# Designing an antibody against alkylmercury lyase

The target is alkylmercury lyase from Pseudonocardia: MRVELLVVPNCPHENVASQRLRQALDDAGHATTPVEVRTMTAEAVAGTPEFAGSPTILLDGVDPFAEHATGPGAFSCRVYRCEAGLSGAPSTEQLRQVLRR

The starting antibody Fv, with heavy (HC) and light (LC) chains each numbered sequentially: VH: EVQLVESGPALVKPTQTLTLTCSFSGFSLNANLAMVSWIRQPPGKALEWLALIIYYRGEDYITYSSSLKTRLTISKDTSKSQVVLTMTNMDPVDTATYYCARTENSFPFFSIAFDLWGRGTLVTVSS VL: QPVLTQPPSASGTPGQRVTISCSGSSSSLDDYIISWYQQVPGTAPKLLIYGNNQRPSGVPDRFSGSKSATSASLAISGLQSEDEADYYCAAEDLSGPQQLVFGGGTKLTVL

Backbone model:
């Protein structure tokens, strides 16, 4: 399985999203799967229609949170709807759930 | 031009409920990620965040300061371009300047930061 | 929720560099986004830094922010007399429901 974390430069959610994603992968038995962090330039955003704001997570090239996306391909914020409200990154439990699919 | 103006009573008696209104111009409460917060500052003391309301995809999301959540209610009236805060059981320690502030919805990542503030309104709580 | 600690005061002379620190009570800021505000007495706060180190439009580049695992700092280079104000850090908690706390503030005096 290929796991990508797509972020704009200096995205303050990068560390939290990466840590939660690492924990969820470990819990799902994917302890050796690396998280590939991609820092998006304006050119890379234009060439990556899967990027739906910072941070975006791709599992085998697919965004498991696509229903939360605000639109394709822009330098923009990504928001996740969590039980406790809006967040700039998915919760660890949300990540565990999409990894069990 | 975007403006925020706070309004409400200058004087409140202990135990009463405070109602504050933030009125907007040049800013839509129905733009995605439109976010308004209330912050207070007791005289000579630090800022304290109270509550926020965010519009996102047809719904409002509300968060309260964990220490004050049982006393606070935030709501909005989009037709009047207003956000309203109520705070119950006022006490003299609640004497403060109350600010409303917005968070710019064009930041390249989701963050709570107050890029525009009202001038504030002083609320004194005394018998 | 963390207590954010700032020095109560700081000072510098015109043209010099001053830093104002912000540290958390639990010693780690990894789960927080830091912002900084300037408040001239009698006025509303003004945003200087968001997202740990980003300047909004209209803020001079002599203001800069940084964050490590244990602390955050606001740096003011080329100090000017109009920089005399109160400075607040704020931390957005990323570990649960959105919560924001302010530091106690730092009074900057320009000598």
């Amino acid at each position: 399985m290929r796991v990508e974390l797509l972020v704009v430069p200096n995205c303050p959610h990068e560390n939290v999203a990466s840590q939660r994603l690492r924990q969820a992968l470990d819990d799902a038995g994917h302890a050796t799967t690396p998280v590939e962090v991609r820092t998006m330039t304006a050119e890379a955003v234009a060439g990556t229609p899967e990027f739906a704001g910072s941070p975006t997570i791709l599992l085998d090239g697919v965004d498991p949170f696509a229903e939360h996306a605000t639109g394709p391909g822009a330098f923009s914020c990504r928001v996740y709807r969590c039980e406790a409200g809006l967040s700039g990154a998915p919760s660890t439990e949300q990540l565990r759930q999409v990894l069990r699919r | 031009e975007v403006q925020l103006v706070e309004s409400g009573p200058a004087l409140v008696k202990p135990t009463q409920t405070l109602t504050l209104t933030c009125s907007f111009s040049g800013f839509s409460l129905n733009a995605n990620l439109a976010m308004v917060s209330w912050i207070r500052q007791p005289p000579g003391k630090a800022l304290e965040w109270l509550a926020l309301i965010i519009y996102y995809r047809g719904e409002d999301y509300i968060t309260y300061s964990s220490s004050l959540k049982t006393r606070l209610t935030i709501s909005k009236d989009t037709s009047k371009s207003q956000v309203v805060l109520t705070m119950t059981n006022m006490d003299p320690v609640d004497t403060a300047t109350y600010y409303c502030a917005r968070t710019e919805n064009s930041f390249p990542f989701f963050s709570i930061a107050f890029d525009l503030w009202g001038r504030g309104t002083l609320v004194t709580v005394s018998s | 929720q963390p207590v954010l600690t700032q020095p109560p005061s700081a000072s510098g002379t015109p043209g010099q560099r001053v830093t104002i620190s912000c540290s958390g009570s639990s010693s780690s800021l990894d789960d927080y986004i830091i912002s900084w505000y300037q408040q001239v007495p009698g006025t509303a706060p003004k945003l200087l830094i968001y997202g740990n180190n980003q300047r909004p439009s209209g803020v001079p580049d002599r203001f800069s922010g940084s964050k490590s695992a244990t602390s955050a700092s606001l740096a003011i280079s080329g100090l000017q007399s109009e920089d005399e104000a109160d400075y607040y850090c704020a931390a957005e908690d990323l570990s649960g429901p959105q919560q924001l706390v302010f530091g106690g503030g730092t009074k900057l005096t320009v000598l």

All structures and binding changes here come from computation, not experiment.

## HC F110V

What happens when valine replaces HC Phe110 in CDR-H3? The swap is expected to reduce affinity, so the starting design remains the baseline. Phenylalanine lies against the target's Cys77, Val79, Leu86, Ser87 and Gly88. Valine keeps the backbone hydrogen bond to target His13 but packs against only His13 and Cys77, probably being too short to cover this largely nonpolar patch.

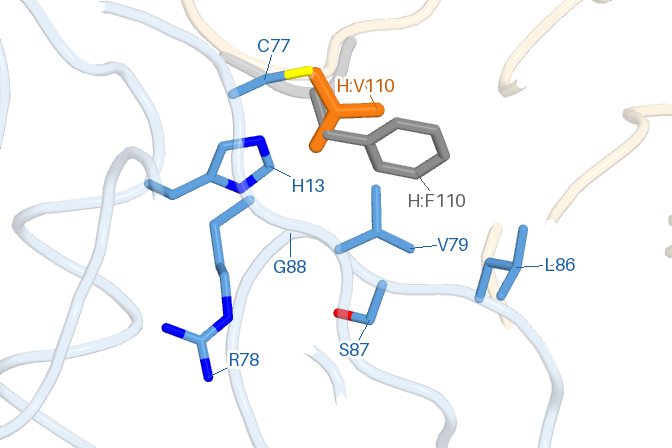
HC F110V near target His13, Cys77, Val79 and Leu86, with the old side chain gray, the new one orange and the target blue. Dashes in these pictures mark polar contacts in a single prediction; the text goes by what most predictions agree on, which may be fewer bonds.

## LC Q54F

How does phenylalanine fare in place of LC Gln54 in CDR-L2? Predicted affinity holds steady, and the baseline stands. Glutamine only grazes target Asn10, while the ring rests against it, though a polar amide likely offers little hydrophobic reward. Elsewhere, HC Arg57 loses its hydrogen bond to the backbone of target Ala69.

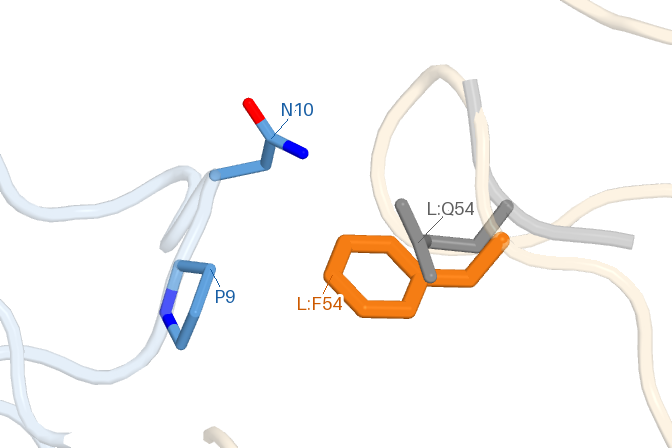
LC Q54F beside target Pro9 and Asn10.

## LC D31S

Does the charge on LC Asp31 in CDR-L1 matter? With serine there, no real change in affinity is expected, and the swap is dropped. Aspartate skims target Val16 and Gln19, and serine skims only Val16, suggesting a peripheral position. HC Arg57 again lets go of target Ala69.

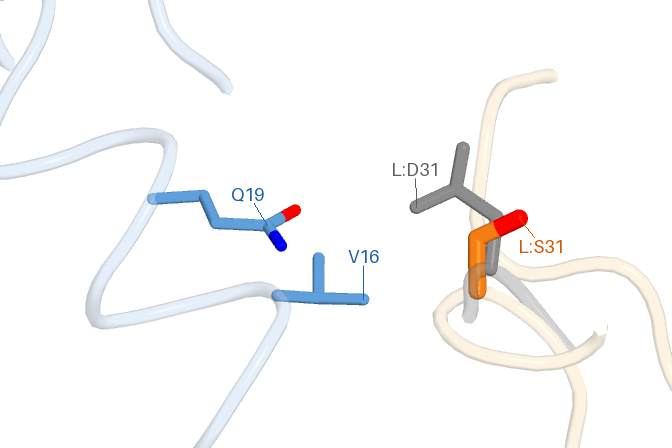
LC D31S beside target Val16 and Gln19.

## HC L33V

What comes of shortening HC Leu33 in CDR-H1 to valine? This mutant is expected to match the baseline and is not kept. Valine retains leucine's contact with target Val79 and adds Cys77, while HC Arg57's bond to target Ala69 disappears. Either aliphatic side chain seems to suit this nonpolar spot.

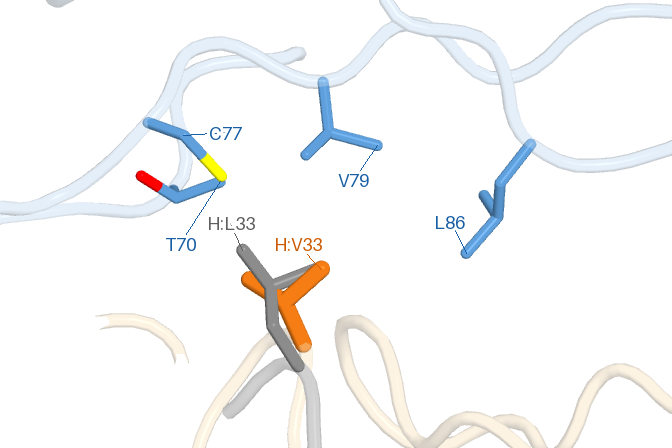
HC L33V among target Thr70, Cys77, Val79 and Leu86.

## HC F110S

And if HC Phe110 becomes serine? Reduced affinity is expected, so phenylalanine stays. The backbone bond to target His13 survives, but serine packs against His13 alone, abandoning the patch from Cys77 to Gly88. As with valine, lost nonpolar coverage is the likely cost.

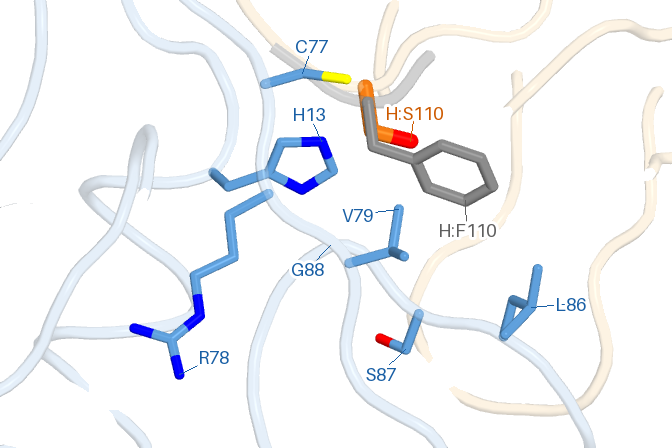
HC F110S near target His13, Cys77, Val79 and Leu86.

## HC F110Y

What about tyrosine at HC position 110? Affinity is predicted to stay level, leaving the baseline in place. Tyrosine gives up target Cys77 but holds Val79, Leu86, Ser87, Gly88 and the His13 backbone bond. Together, the three swaps suggest that a large ring matters here and an added hydroxyl is tolerated.

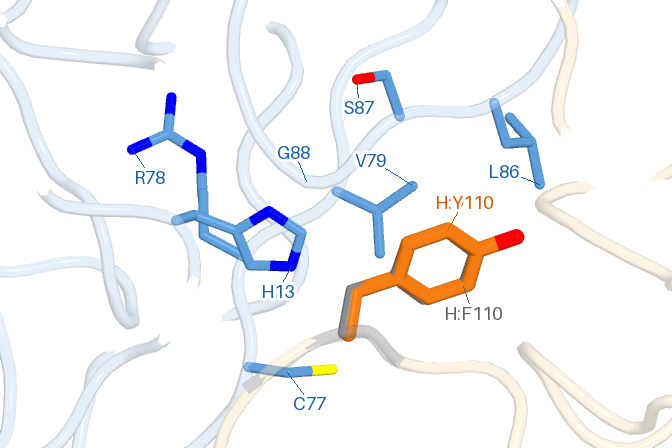
HC F110Y near target His13, Val79, Leu86, Ser87 and Gly88.

## HC I54V

What does trimming HC Ile54 in CDR-H2 to valine do? It makes no appreciable difference to expected affinity and is set aside. Both side chains reach target Leu86, so the extra carbon appears dispensable. Nearby, HC Leu33 picks up target Cys77, while HC Tyr61 loses its hydrogen bond to target Arg81.

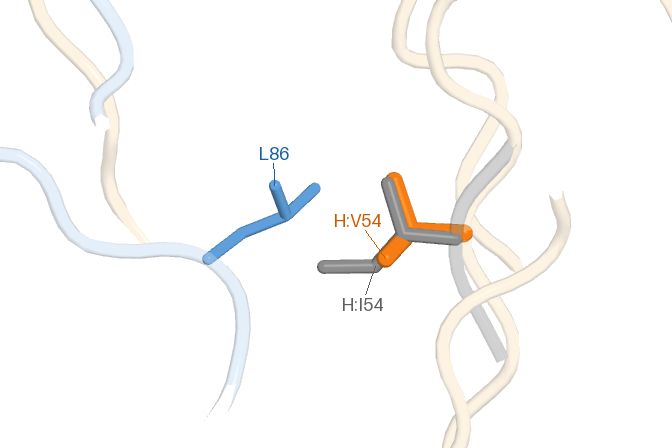
HC I54V beside target Leu86.

## HC E59D

How does aspartate compare with HC Glu59 in CDR-H2? The two are expected to bind about equally, so glutamate remains. The shorter acid turns a glancing contact with target Arg81 into a salt bridge, while LC Pro97 loses target Ala84. That loss may offset the gain, or water may weaken the charge pairing.

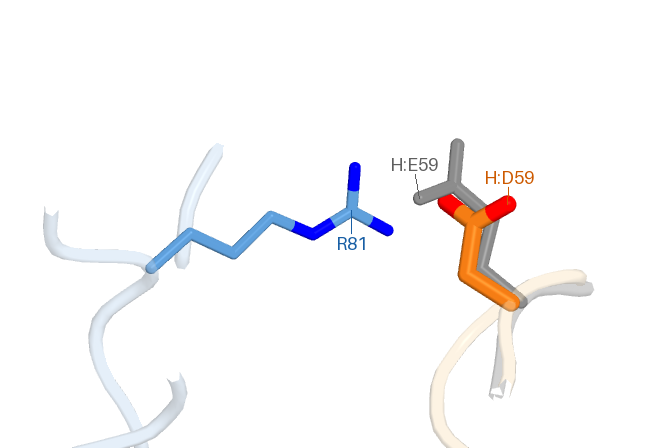
HC E59D beside target Arg81.

## LC P97D

What if LC Pro97 in CDR-L3 becomes aspartate? Predicted affinity is essentially unchanged, and the baseline stays. Proline leans on target Ala84, whereas aspartate finds no lasting partner. This small nonpolar contact apparently contributes little.

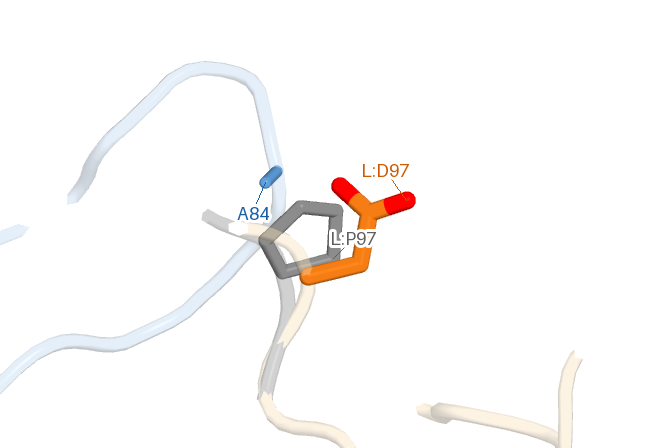
LC P97D beside target Ala84.

## HC F107A

What follows from cutting HC Phe107 in CDR-H3 back to alanine? The swap is expected to enhance affinity, and this mutant becomes the baseline. Both residues merely brush target Ser76 and Cys77, so the explanation probably lies with their neighbors. HC Pro108 now packs against target Val8 and forms a backbone-to-backbone hydrogen bond with target Ser54.

Removing the ring may let the loop settle differently. There are losses too: HC Phe110 parts from target Leu86 and Ser87, and HC Arg57 from target Ala69.

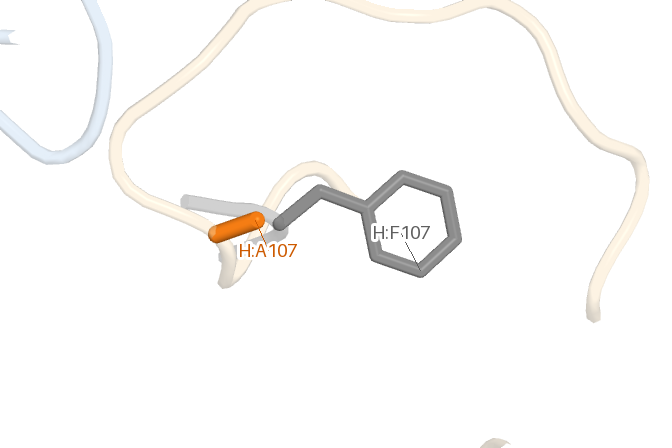
HC F107A, with no target residue near enough to be drawn.

## LC N52T

How does threonine do in place of LC Asn52 in CDR-L2? It is expected to reduce affinity relative to the new baseline and is discarded. Asparagine's faint contact with target Pro12 vanishes, and HC Tyr56 stops packing against target Arg81. These small changes do not clearly explain the result.

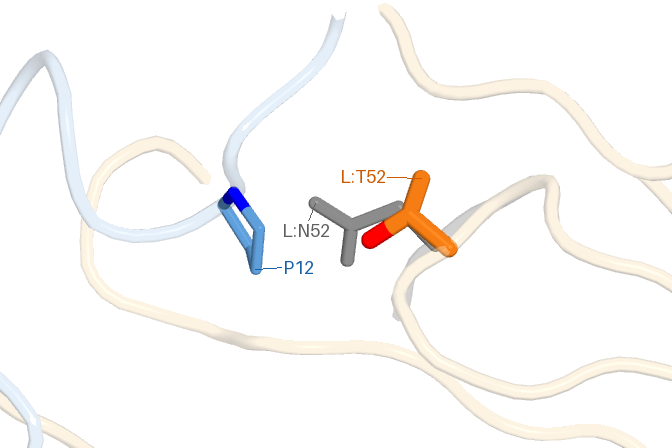
LC N52T beside target Pro12.

## HC Y56W

What does a larger ring do at HC Tyr56 in CDR-H2? Tryptophan leaves expected affinity about where it was, so tyrosine stays. Both cover target Val79 and Leu86, but tryptophan trades Arg81 for His68 and Thr70, and HC Glu59 forms a salt bridge with the arginine. This surface seems to accept either aromatic.

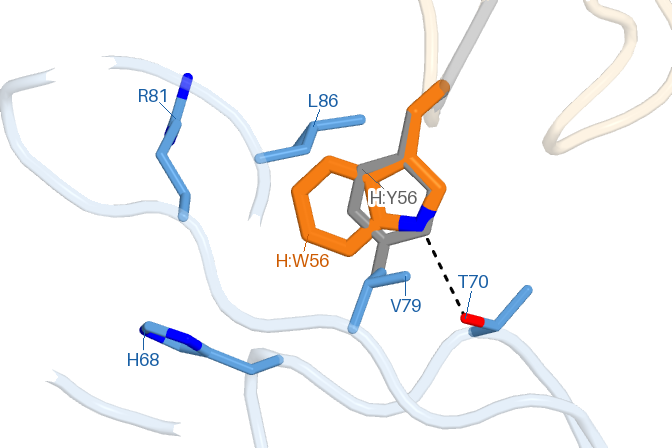
HC Y56W among target His68, Thr70, Val79, Arg81 and Leu86.

## HC Y61F

Does the hydroxyl of HC Tyr61 in CDR-H2 count? Phenylalanine is predicted to bind much as the baseline does and is not adopted. It loses the hydrogen bond to target Arg81, still packs against Arg81 and Leu86, and adds Gly85. HC Tyr56 slips off the arginine while HC Glu59 pairs with it, perhaps compensating for the missing hydroxyl.

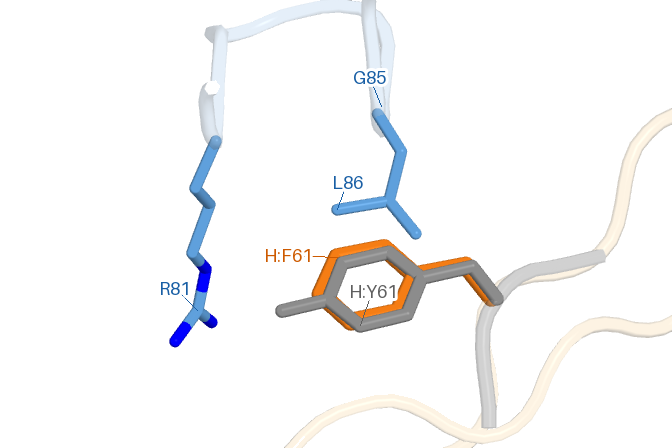
HC Y61F near target Arg81, Gly85 and Leu86.

## HC P108G

What happens with glycine in place of HC Pro108 in CDR-H3? Expected affinity falls, and proline is retained. Glycine preserves the backbone bond to target Ser54 but has no side chain to press against Val8. Its flexibility may also make the loop costlier to hold in position.

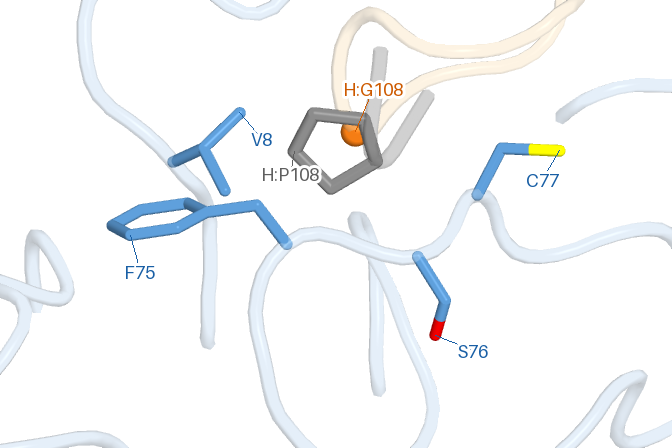
HC P108G near target Val8, Phe75, Ser76 and Cys77.

## HC Y61L

How does leucine fare at HC position 61? This swap is expected to enhance affinity and joins the baseline. Leucine gives up tyrosine's hydrogen bond to target Arg81 but still packs against Arg81 and Leu86. HC Glu59 gains the salt bridge to that arginine, HC Asn105 meets target Cys77, and HC Pro108 adds a backbone-to-backbone bond with target Arg78.

Phenylalanine also allowed the salt bridge without a predicted benefit, so that pairing alone is an unlikely cause. The smaller leucine may instead let CDR-H3 sit more snugly.

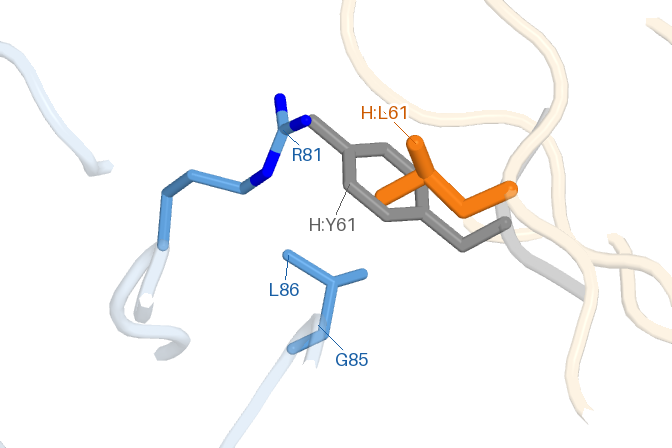
HC Y61L near target Arg81, Gly85 and Leu86.

## What this target wants from a binder

The best design carries HC F107A and HC Y61L and is expected to bind more tightly than the start, with a confidently modelled interface: VH: EVQLVESGPALVKPTQTLTLTCSFSGFSLNANLAMVSWIRQPPGKALEWLALIIYYRGEDLITYSSSLKTRLTISKDTSKSQVVLTMTNMDPVDTATYYCARTENSAPFFSIAFDLWGRGTLVTVSS VL: QPVLTQPPSASGTPGQRVTISCSGSSSSLDDYIISWYQQVPGTAPKLLIYGNNQRPSGVPDRFSGSKSATSASLAISGLQSEDEADYYCAAEDLSGPQQLVFGGGTKLTVL

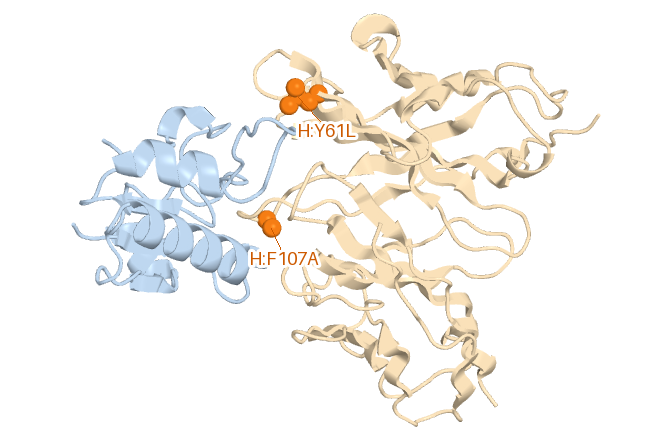
The final complex, with the target pale blue, the binder pale orange and the changed side chains as orange spheres.

The predictions favor nonpolar coverage of the target's Cys77, Val79 and Leu86. That means aromatics at HC 110 and 56, aliphatic residues at HC 33 and 54, and leucine over a ring at HC 61. In CDR-H3, they favor alanine over phenylalanine at HC 107, next to a proline at HC 108 that contacts target Val8 and bonds to the backbone of Ser54 and Arg78.

Around this core, HC Glu59 pairs with target Arg81, HC Phe109 and LC Ile33 rest on target Pro12, and LC Leu94 and Gln98 hydrogen-bond to target Arg20 and Leu86, respectively. Of these, only Glu59 was varied.

The predictions argue against small residues at HC 110, glycine at HC 108 and threonine at LC 52. The swaps at LC 31, 54 and 97 make little difference, and a new contact or salt bridge does not by itself ensure higher predicted affinity.